The target was competence protein ComEA from Gammaproteobacteria.

Target sequence: MKKIFFLSALFSLNAWAAPVNINTADAQTISESLKGIGLKKAEAIIKYRTEQGAFKSLDDLTHVSGIGPKTVEANKADILFSTPGKK

Starting antibody Fv, numbered sequentially along each chain: VH: EVQLQQSGTVLARPGASVKMSCKASGYIFEFSSMHWVKQRPGQGLEWIGTIYPYNGVASYNQKFKGKAKLTAVTSASTAYMEVSSLTNEDSAVYYCTRLGSPKGDYTSYWGQGTSVTVSS VL: DVLMTQTPLSLPVSLGDQASISCRSSQSLVNSGGITYLEWYLQKPGQSPKLLIYKASNRASGVPDRFSGSGSGTDFTLKISRVEAEDLGVYYCFQDYKGYTFGGGTKLEIK

The predicted pose of the binder on its target:
């Protein structure tokens, strides 16, 4: 009970990890936060936003090499285009 | 084909509220933001705000905070704007738009506009 | 708050003329990667606006090559090399770098 419950709580805490700002986060943060997006795809995201401009929608992400609508849909809850509590 | 179909003309009295709609088709509604733009008769375009349907977050031009309220119903592929405490200055055509170009198709899509006339 | 100033407010032309419309922003519209967040729209009489130019100089889909955009930083120009009747209407510059702002518009009309 305690060890299984602790692992369940740990997975729950990981599931509550803060969403990532796709326009400011570095490649390591993106790859650690988004499912199916490893370091190489995270670097592609950064290259795209540098060369094509900031992402302004989920659809913009589908234009990054190796990232399609299914990957974006799976991650939409963890994606922000601006920092929470924006000042 | 992407289409944005807006609700019809509104005649309203000062102090009332109006809620207008923008029904989207031809794309994944949750994947794009929706912007709203005001145009008074004989005047230019003025950005009101944007809504992200996937999470319901809206942001506003400071001028329209408290005046306009943006919402979206993803199951109906429809964005809404409510304009409250109407005055003569709110008489305008209001557009919904995928303002700016989606990075893939390099074009914009605009609704036909909703005309609101506020008179006593 | 980024202000967008267009000149002139009205531009009377004859068909076949060249036309030039200026737009100035109160702040630079260029990000650290060199991307310029400036667009041009045309609103023909009785119609919704349509995108003409994005990223200051790129023509949108279906826009004739007689339209060209130029400039960077804070000063931008839209040129029409040979005005046709279908080009008449109101032109707006637009920025989406810091917030979202339209210029005041330039009406292209027949002399």
């Amino acid at each position: 009970m305690k060890k299984i419950f602790f692992l369940s709580a740990l997975f729950s805490l990981n599931a509550w990890a803060a969403p990532v700002n796709i326009n400011t986060a570095d490649a390591q943060t993106i790859s650690e936060s988004l499912k199916g997006i490893g370091l190489k795809k995270a670097e592609a995201i950064i290259k795209y936003r540098t060369e094509q401009g900031a992402f302004k929608s989920l659809d913009d992400l589908t234009h990054v090499s190796g990232i399609g609508p299914k990957t974006v849909e799976a991650n939409k809850a963890d994606i922000l285009f601006s920092t929470p509590g924006k000042k | 084909e992407v289409q944005l179909q807006q609700s019809g003309t509104v005649l309203a009295r000062p102090g009332a509220s109006v809620k207008m709609s923008c029904k989207a088709s031809g794309y994944i509604f949750e994947f794009s933001s929706m912007h709203w733009v005001k145009q008074r008769p004989g005047q230019g375009l003025e950005w009101i705000g944007t809504i992200y349907p996937y999470n319901g977050v809206a942001s506003y031009n400071q001028k329209f905070k408290g005046k306009a309220k943006l919402t979206a119903v993803t199951s109906a592929s429809t964005a809404y704007m409510e304009v409250s405490s109407l005055t003569n200055e709110d008489s305008a055509v209001y557009y919904c738009t995928r303002l700016g170009s989606p990075k893939g198709d390099y074009t914009s899509y605009w609704g036909q506009g909703t005309s609101v006339t506020v008179s006593s | 708050d980024v202000l967008m100033t267009q000149t002139p407010l009205s531009l009377p032309v004859s068909l076949g003329d060249q036309a030039s419309i200026s737009c100035r922003s109160s702040q630079s519209l260029v990000n650290s990667g060199g991307i310029t967040y400036l667009e041009w729209y045309l609103q023909k009489p009785g119609q919704s606006p349509k995108l003409l130019i994005y990223k200051a100089s790129n023509r949108a889909s279906g826009v004739p090559d007689r339209f060209s955009g130029s400039g960077s930083g804070t000063d931008f120009t839209l040129k029409i090399s040979r005005v046709e009747a279908e080009d008449l209407g109101v032109y707006y510059c637009f920025q989406d770098y810091k917030g979202y702002t339209f210029g005041g518009g330039t009406k292209l009309e027949i002399k």

All structures and changes in binding described here were computed, not measured.

## Round 1: heavy-chain Y52H, light-chain D96W

Heavy-chain Y52H with light-chain D96W was predicted to weaken binding greatly. Y52 had rested against target F81, while D96 had touched target K56 and hydrogen-bonded to it through its own backbone. The variant could not be placed reliably on the target, and neither substitution could be blamed alone. The starting design remained the incumbent, the best design so far.

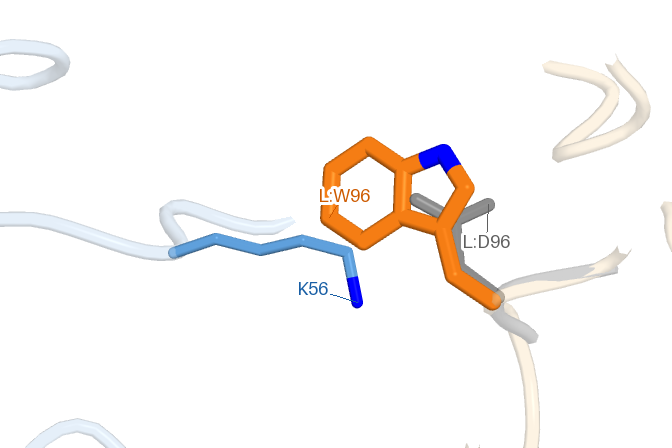
Light-chain D96W near target K56, overlaid on the earlier pose, with the old side chain gray, the new one orange and the target blue. Throughout, dashed lines are the polar contacts of just the one model drawn; the text follows the consensus of the predictions, so the two can differ.

## Round 2: heavy-chain Y52V, light-chain D96R

With heavy-chain Y52V and light-chain D96R, predicted binding was sharply reduced, and both were discarded. No dependable model of the complex emerged. Valine may have been too short to replace the tyrosine ring against target F81, and arginine would have brought a positive charge beside target K56, but the two effects were not separated.

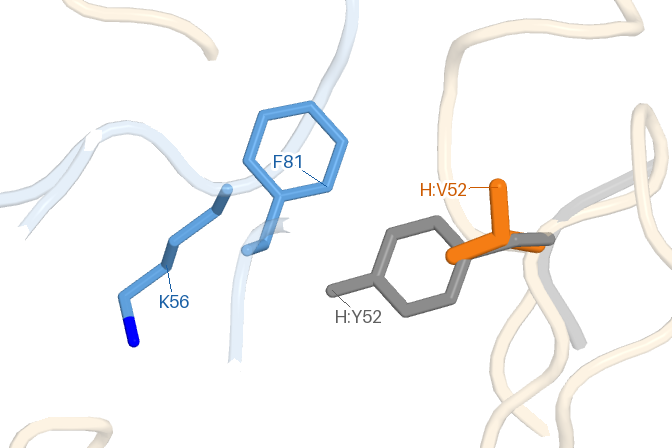
Heavy-chain Y52V overlaid on the earlier pose, with target K56 and F81.

## Round 3: light-chain Y100N

Light-chain Y100N left predicted binding essentially unchanged, so the incumbent stayed. This CDR-L3 tyrosine had only grazed target K56, and asparagine made no lasting contact. The ring apparently contributed little in this design.

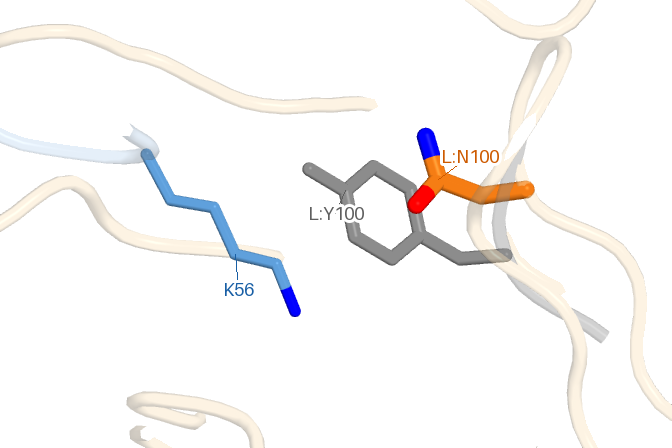
Light-chain Y100N with target K56.

## Round 4: heavy-chain F31N

Heavy-chain F31N was expected to reduce affinity severely and was dropped. In CDR-H1, F31 had nestled among target L58, D59, T62, P69, V72 and E73, forming backbone-to-backbone hydrogen bonds with L58 and D59. The variant's placement was uncertain. A small polar amide probably could not fill the partly hydrophobic site that the phenyl ring had occupied.

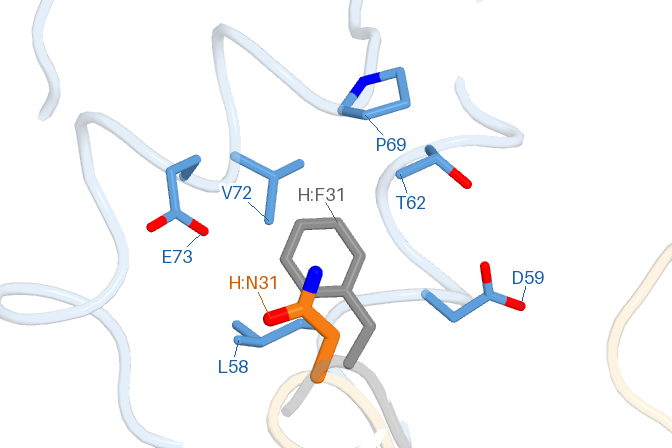
Heavy-chain F31N overlaid on the earlier pose, among target L58, D59, T62, P69, V72 and E73.

## Round 5: light-chain I35K

Light-chain I35K was predicted to weaken binding and was not kept. The CDR-L1 isoleucine had lain against target E51, Q52 and G53, where a helix runs into a loop. Lysine might have paired with E51, but no reliable pose supported that. This surface may prefer a compact nonpolar group to a long, charged one.

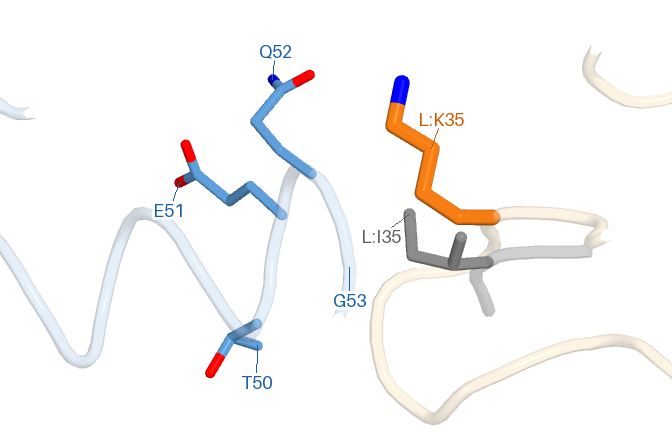
Light-chain I35K with target T50, E51, Q52 and G53.

## Round 6: light-chain N31D

Light-chain N31D was expected to enhance affinity, and the variant became the incumbent. Neither residue at this CDR-L1 position touched the target consistently, so the effect was probably indirect. Target K56 gained a salt bridge with light-chain E39 and a hydrogen bond with heavy-chain Y106, while losing its bond to the light-chain D96 backbone. Light-chain Y37 also came against target P84. The added negative charge may have helped settle the target lysine among the antibody's loops.

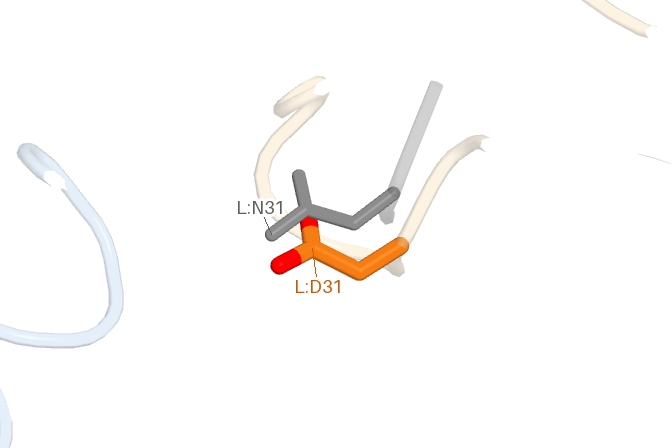
Light-chain N31D, with no target residue near enough to be drawn.

## Round 7: light-chain D96F

After light-chain D96F, predicted binding was greatly reduced, and the aspartate was retained. In the incumbent, this CDR-L3 residue formed a salt bridge with target K56. Phenylalanine, which gave no trustworthy pose, removed the charge and added bulk. This lone substitution suggested that a small acidic side chain suited the space beside the lysine.

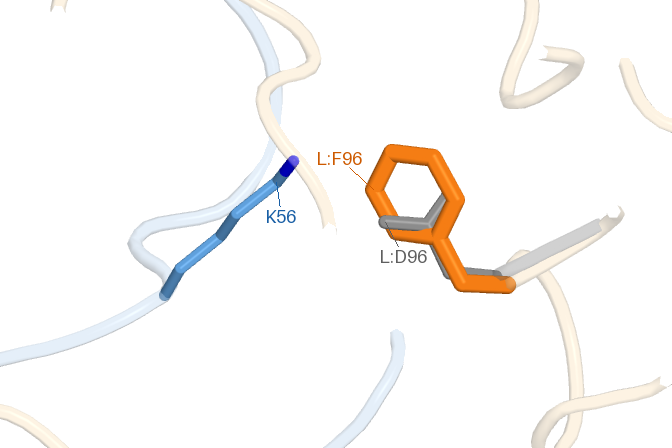
Light-chain D96F overlaid on the earlier pose, beside target K56.

## Round 8: light-chain I35V and Y97W

Together, light-chain I35V and Y97W made no appreciable difference to predicted binding, and neither was adopted. Valine preserved the contacts with target Q52 and G53, consistent with a branched nonpolar residue sufficing there. Tryptophan lost Y97's packing against target P84 and G85 and its backbone hydrogen bonds to T83 and G85. The contacts gained in round 6 also disappeared. Possibly in compensation, heavy-chain K103 reached target D60 and the light-chain D96 backbone bonded to target K56 again.

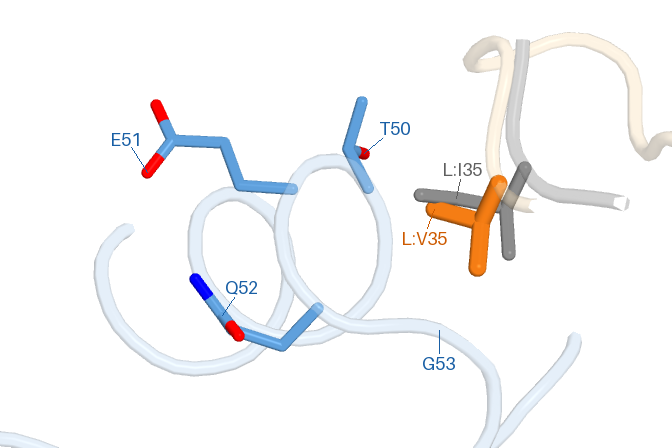
Light-chain I35V with target T50, E51, Q52 and G53.

## Round 9: light-chain D96S and K98E

The pairing of light-chain D96S and K98E was predicted to weaken binding markedly and was rejected. D96 had paired with target K56, and K98 had leaned on target G85; their replacements could not be positioned with confidence. Loss of the salt bridge was a plausible cause, given round 7, although K98E may have contributed.

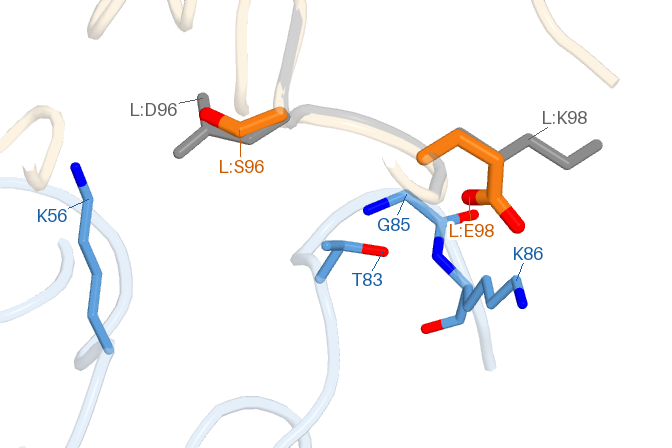
Light-chain D96S and K98E overlaid on the earlier pose, with target K56, T83, G85 and K86.

## Round 10: light-chain G33L

Light-chain G33L was expected to reduce affinity substantially, leaving the incumbent in place. The CDR-L1 glycine had just brushed target T50, and the leucine variant had no well-defined binding position. A bulky hydrophobic side chain may have crowded the target helix or disturbed the antibody loop, but the contacts did not settle the cause.

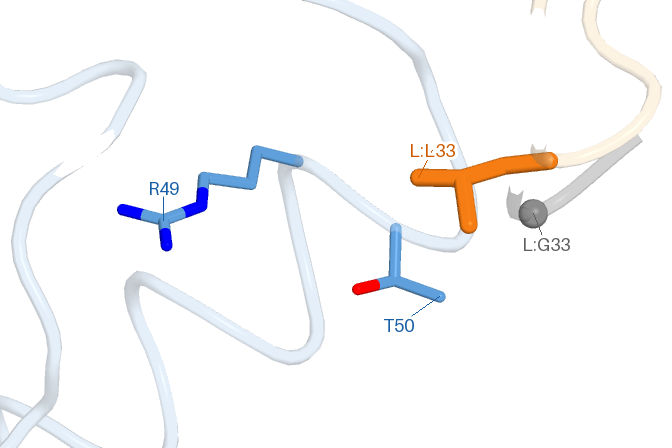
Light-chain G33L with target R49 and T50.

## Round 11: heavy-chain E30P

With heavy-chain E30P, predicted binding fell steeply, so glutamate stayed. This CDR-H1 residue had formed a salt bridge with target K76, despite lying near the like-charged target E73. The variant yielded no reliable complex. Proline removed the charge, and its constrained backbone may also have displaced the neighbouring heavy-chain F31.

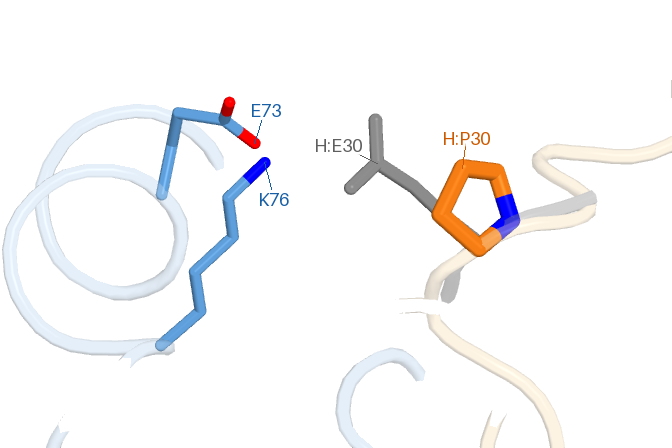
Heavy-chain E30P overlaid on the earlier pose, with target E73 and K76.

## Round 12: heavy-chain K103S, light-chain G99T

Heavy-chain K103S and light-chain G99T left expected affinity about level and were not carried forward. In CDR-H3, serine exchanged the lysine's contacts with target Y48 and H63 for a hydrogen bond to target D60. In CDR-L3, threonine traded a backbone hydrogen bond to target T83 for packing against K86. Target K56 lost its bonds to heavy-chain Y106 and light-chain E39 but regained the light-chain D96 backbone. Gains and losses may have roughly cancelled.

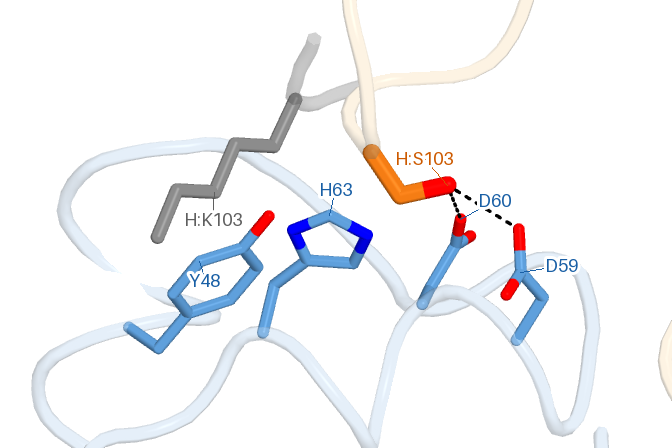
Heavy-chain K103S with target Y48, D59, D60 and H63.

## Round 13: heavy-chain S32G and N55L

Combining heavy-chain S32G with N55L was predicted to weaken binding greatly, and the incumbent stood. S32 had made only glancing contact with target S57, as had N55 with target I79 and L80. Such light contacts did not explain the result, and the variant's pose was unresolved. Either substitution might have altered a loop carrying interface aromatics.

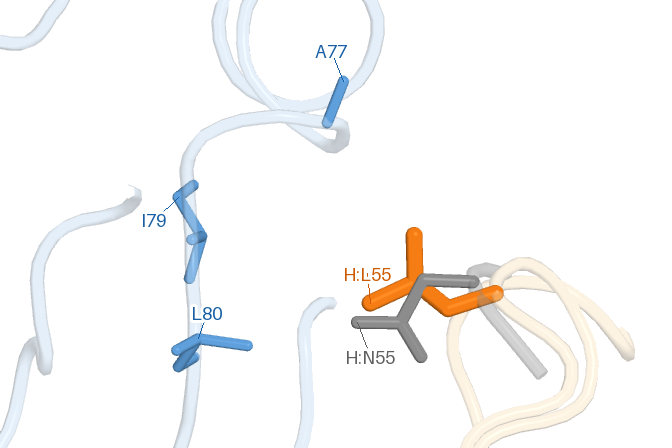
Heavy-chain N55L overlaid on the earlier pose, with target A77, I79 and L80.

## Round 14: light-chain G33N and K98D

Light-chain G33N with K98D was predicted to strengthen binding, and both entered the incumbent. N33 sat against target T50, which glycine had hardly reached; a modest polar side chain may fit there where leucine did not. D98 only skimmed target T83, G85 and K86, whereas lysine had packed against G85, but the charge reversal may have suited target K86. Elsewhere, heavy-chain K103 shifted from target Y48 to D59, heavy-chain Y106 released target K56, and light-chain I35 left target Q52. Neither substitution could be credited separately.

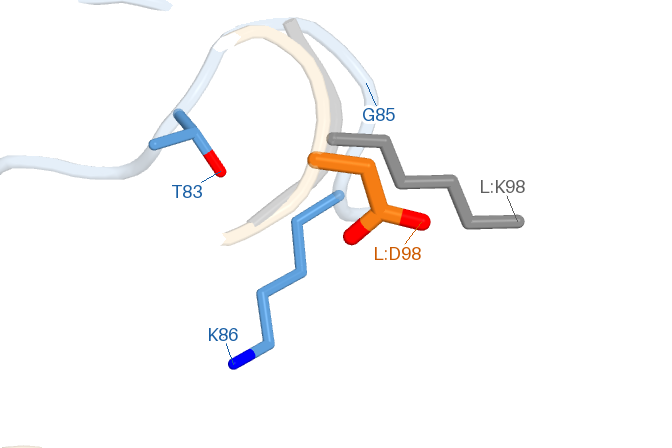
Light-chain K98D with target T83, G85 and K86.

## Round 15: heavy-chain Y52L

Heavy-chain Y52L was expected to reduce affinity sharply and was set aside. The CDR-H2 tyrosine had hydrogen-bonded to the backbone of target K56 and packed against target S57 and F81. Leucine managed only a faint contact with target L80. Backbone hydrogen bonds from heavy-chain F31 to target S57 and from heavy-chain G100 to target K56 also vanished. Hydrophobicity alone seemed insufficient, since the site appeared to use both the tyrosine's ring and its hydroxyl.

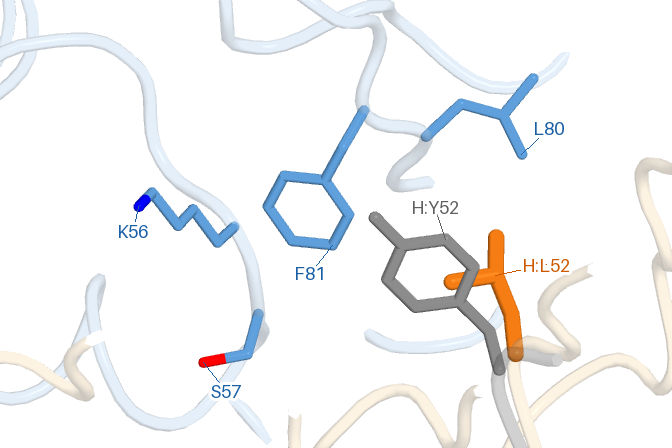
Heavy-chain Y52L with target K56, S57, L80 and F81.

## Round 16: heavy-chain P102A and Y106E

With heavy-chain P102A and Y106E, predicted binding was improved, making this CDR-H3 variant the incumbent. Proline had touched target D60 and H63. Alanine stayed against D60 and added a backbone hydrogen bond to it, plausibly through the amide hydrogen that proline lacks.

Y106 had grazed target Q52, whereas E106 lay near target D59, a like-charge pairing that did not explain the gain. Heavy-chain K103 moved from target D59 and H63 to Q52, and heavy-chain S101 lost its hydrogen bond to target D60. Each substitution's share remained unknown.

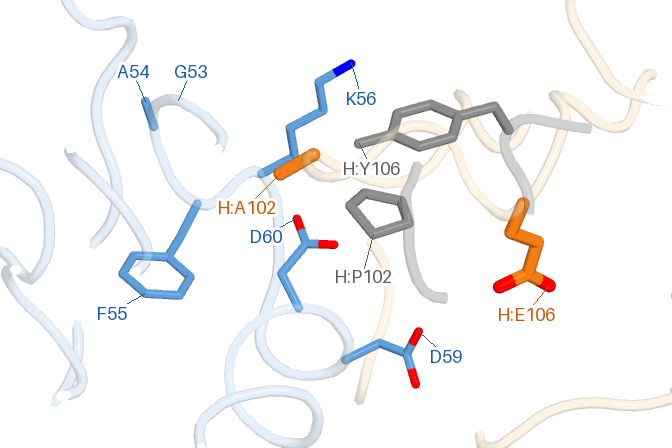
Heavy-chain P102A and Y106E, with the old binder overlaid on the new pose, near target G53 to K56, D59 and D60.

## Round 17: light-chain Y37H and Y100F

Light-chain Y37H and Y100F were together predicted to weaken binding severely, and neither was kept. Y37 had lain against target G53 and P84 and hydrogen-bonded to the backbone of target A54; histidine retained only P84. Light-chain I35 also lost target G53, and heavy-chain G100 its bond to target K56. Because F100 preserved the tyrosine's contact with target T83, the shorter reach of H37 was the likelier cause, though it was not tested alone.

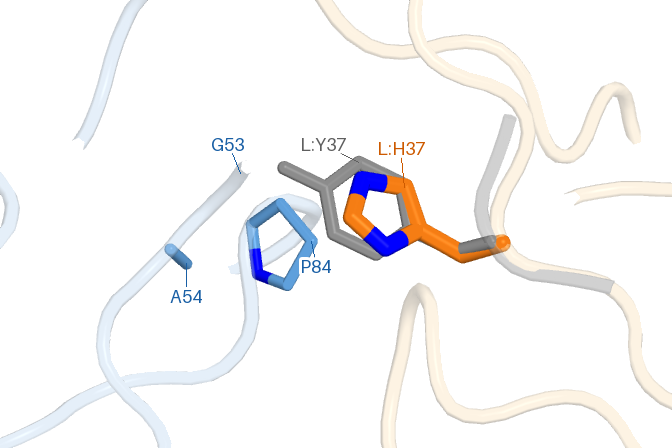
Light-chain Y37H with target G53, A54 and P84.

## Round 18: heavy-chain S32T and G100D

Heavy-chain S32T plus G100D greatly reduced predicted binding, and the incumbent was retained. Threonine, like serine, only brushed target S57 and D59. Aspartate lost the glycine's backbone hydrogen bond to target K56 and scarcely reached K56 and S57. Heavy-chain F31 and Y52 lost hydrogen bonds to the same stretch, and heavy-chain R98 lost its salt bridge with target D59. A side chain at position 100 may have wedged the surfaces apart, although S32T could not be excluded.

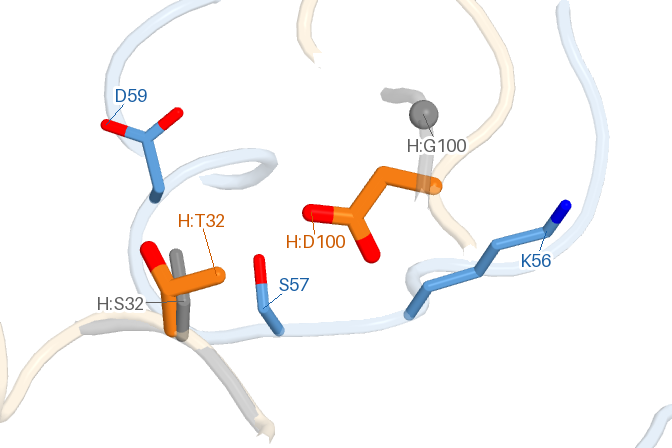
Heavy-chain S32T and G100D with target K56, S57 and D59.

## The final design

The best design was the incumbent from round 16, carrying light-chain N31D, G33N and K98D and heavy-chain P102A and Y106E. Its predicted binding was greatly improved over the start, and its interface was modelled with confidence.

Final sequence: VH: EVQLQQSGTVLARPGASVKMSCKASGYIFEFSSMHWVKQRPGQGLEWIGTIYPYNGVASYNQKFKGKAKLTAVTSASTAYMEVSSLTNEDSAVYYCTRLGSAKGDETSYWGQGTSVTVSS VL: DVLMTQTPLSLPVSLGDQASISCRSSQSLVDSNGITYLEWYLQKPGQSPKLLIYKASNRASGVPDRFSGSGSGTDFTLKISRVEAEDLGVYYCFQDYDGYTFGGGTKLEIK

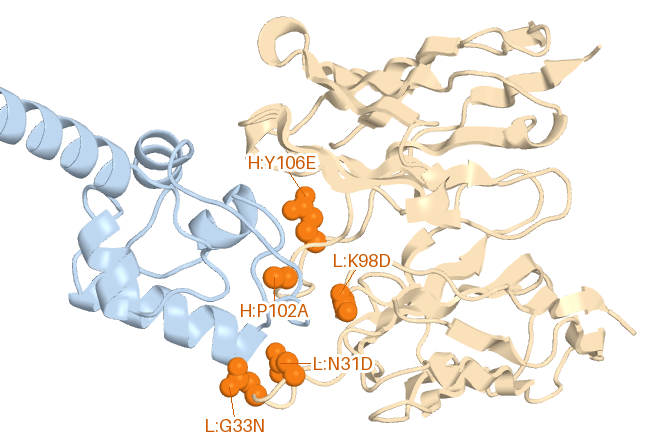
The whole final complex, with the target pale blue, the binder pale orange and side chains that differ from the start as orange spheres.

## What the predictions favored

On the heavy chain, the predictions favored phenylalanine at 31, against the target patch around L58, P69 and V72, and tyrosine at 52, reaching target F81 and the K56 backbone. Heavy-chain E30 paired with target K76. Heavy-chain Y54 covered target L58, K76 and F81, and heavy-chain R98 paired with target D59, though neither was varied. Small residues at heavy-chain 100 and 102 appeared to allow backbone hydrogen bonds to target K56 and D60.

On the light chain, they favored acidic partners for target K56, namely D96 and the unvaried E39, with D31 apparently helping indirectly. A branched nonpolar residue suited light-chain 35. Evidence from paired substitutions also supported light-chain Y37 reaching the target A54 backbone, N33 against target T50 and D98 near target G85 and K86.

The models disfavored replacing the central aromatics with smaller residues, removing the acid at light-chain 96, and placing proline at heavy-chain 30, leucine at light-chain 33 or lysine at light-chain 35. Light contact did not make a position safe to change, yet every retained substitution lay outside the main aromatic and salt-bridge anchors.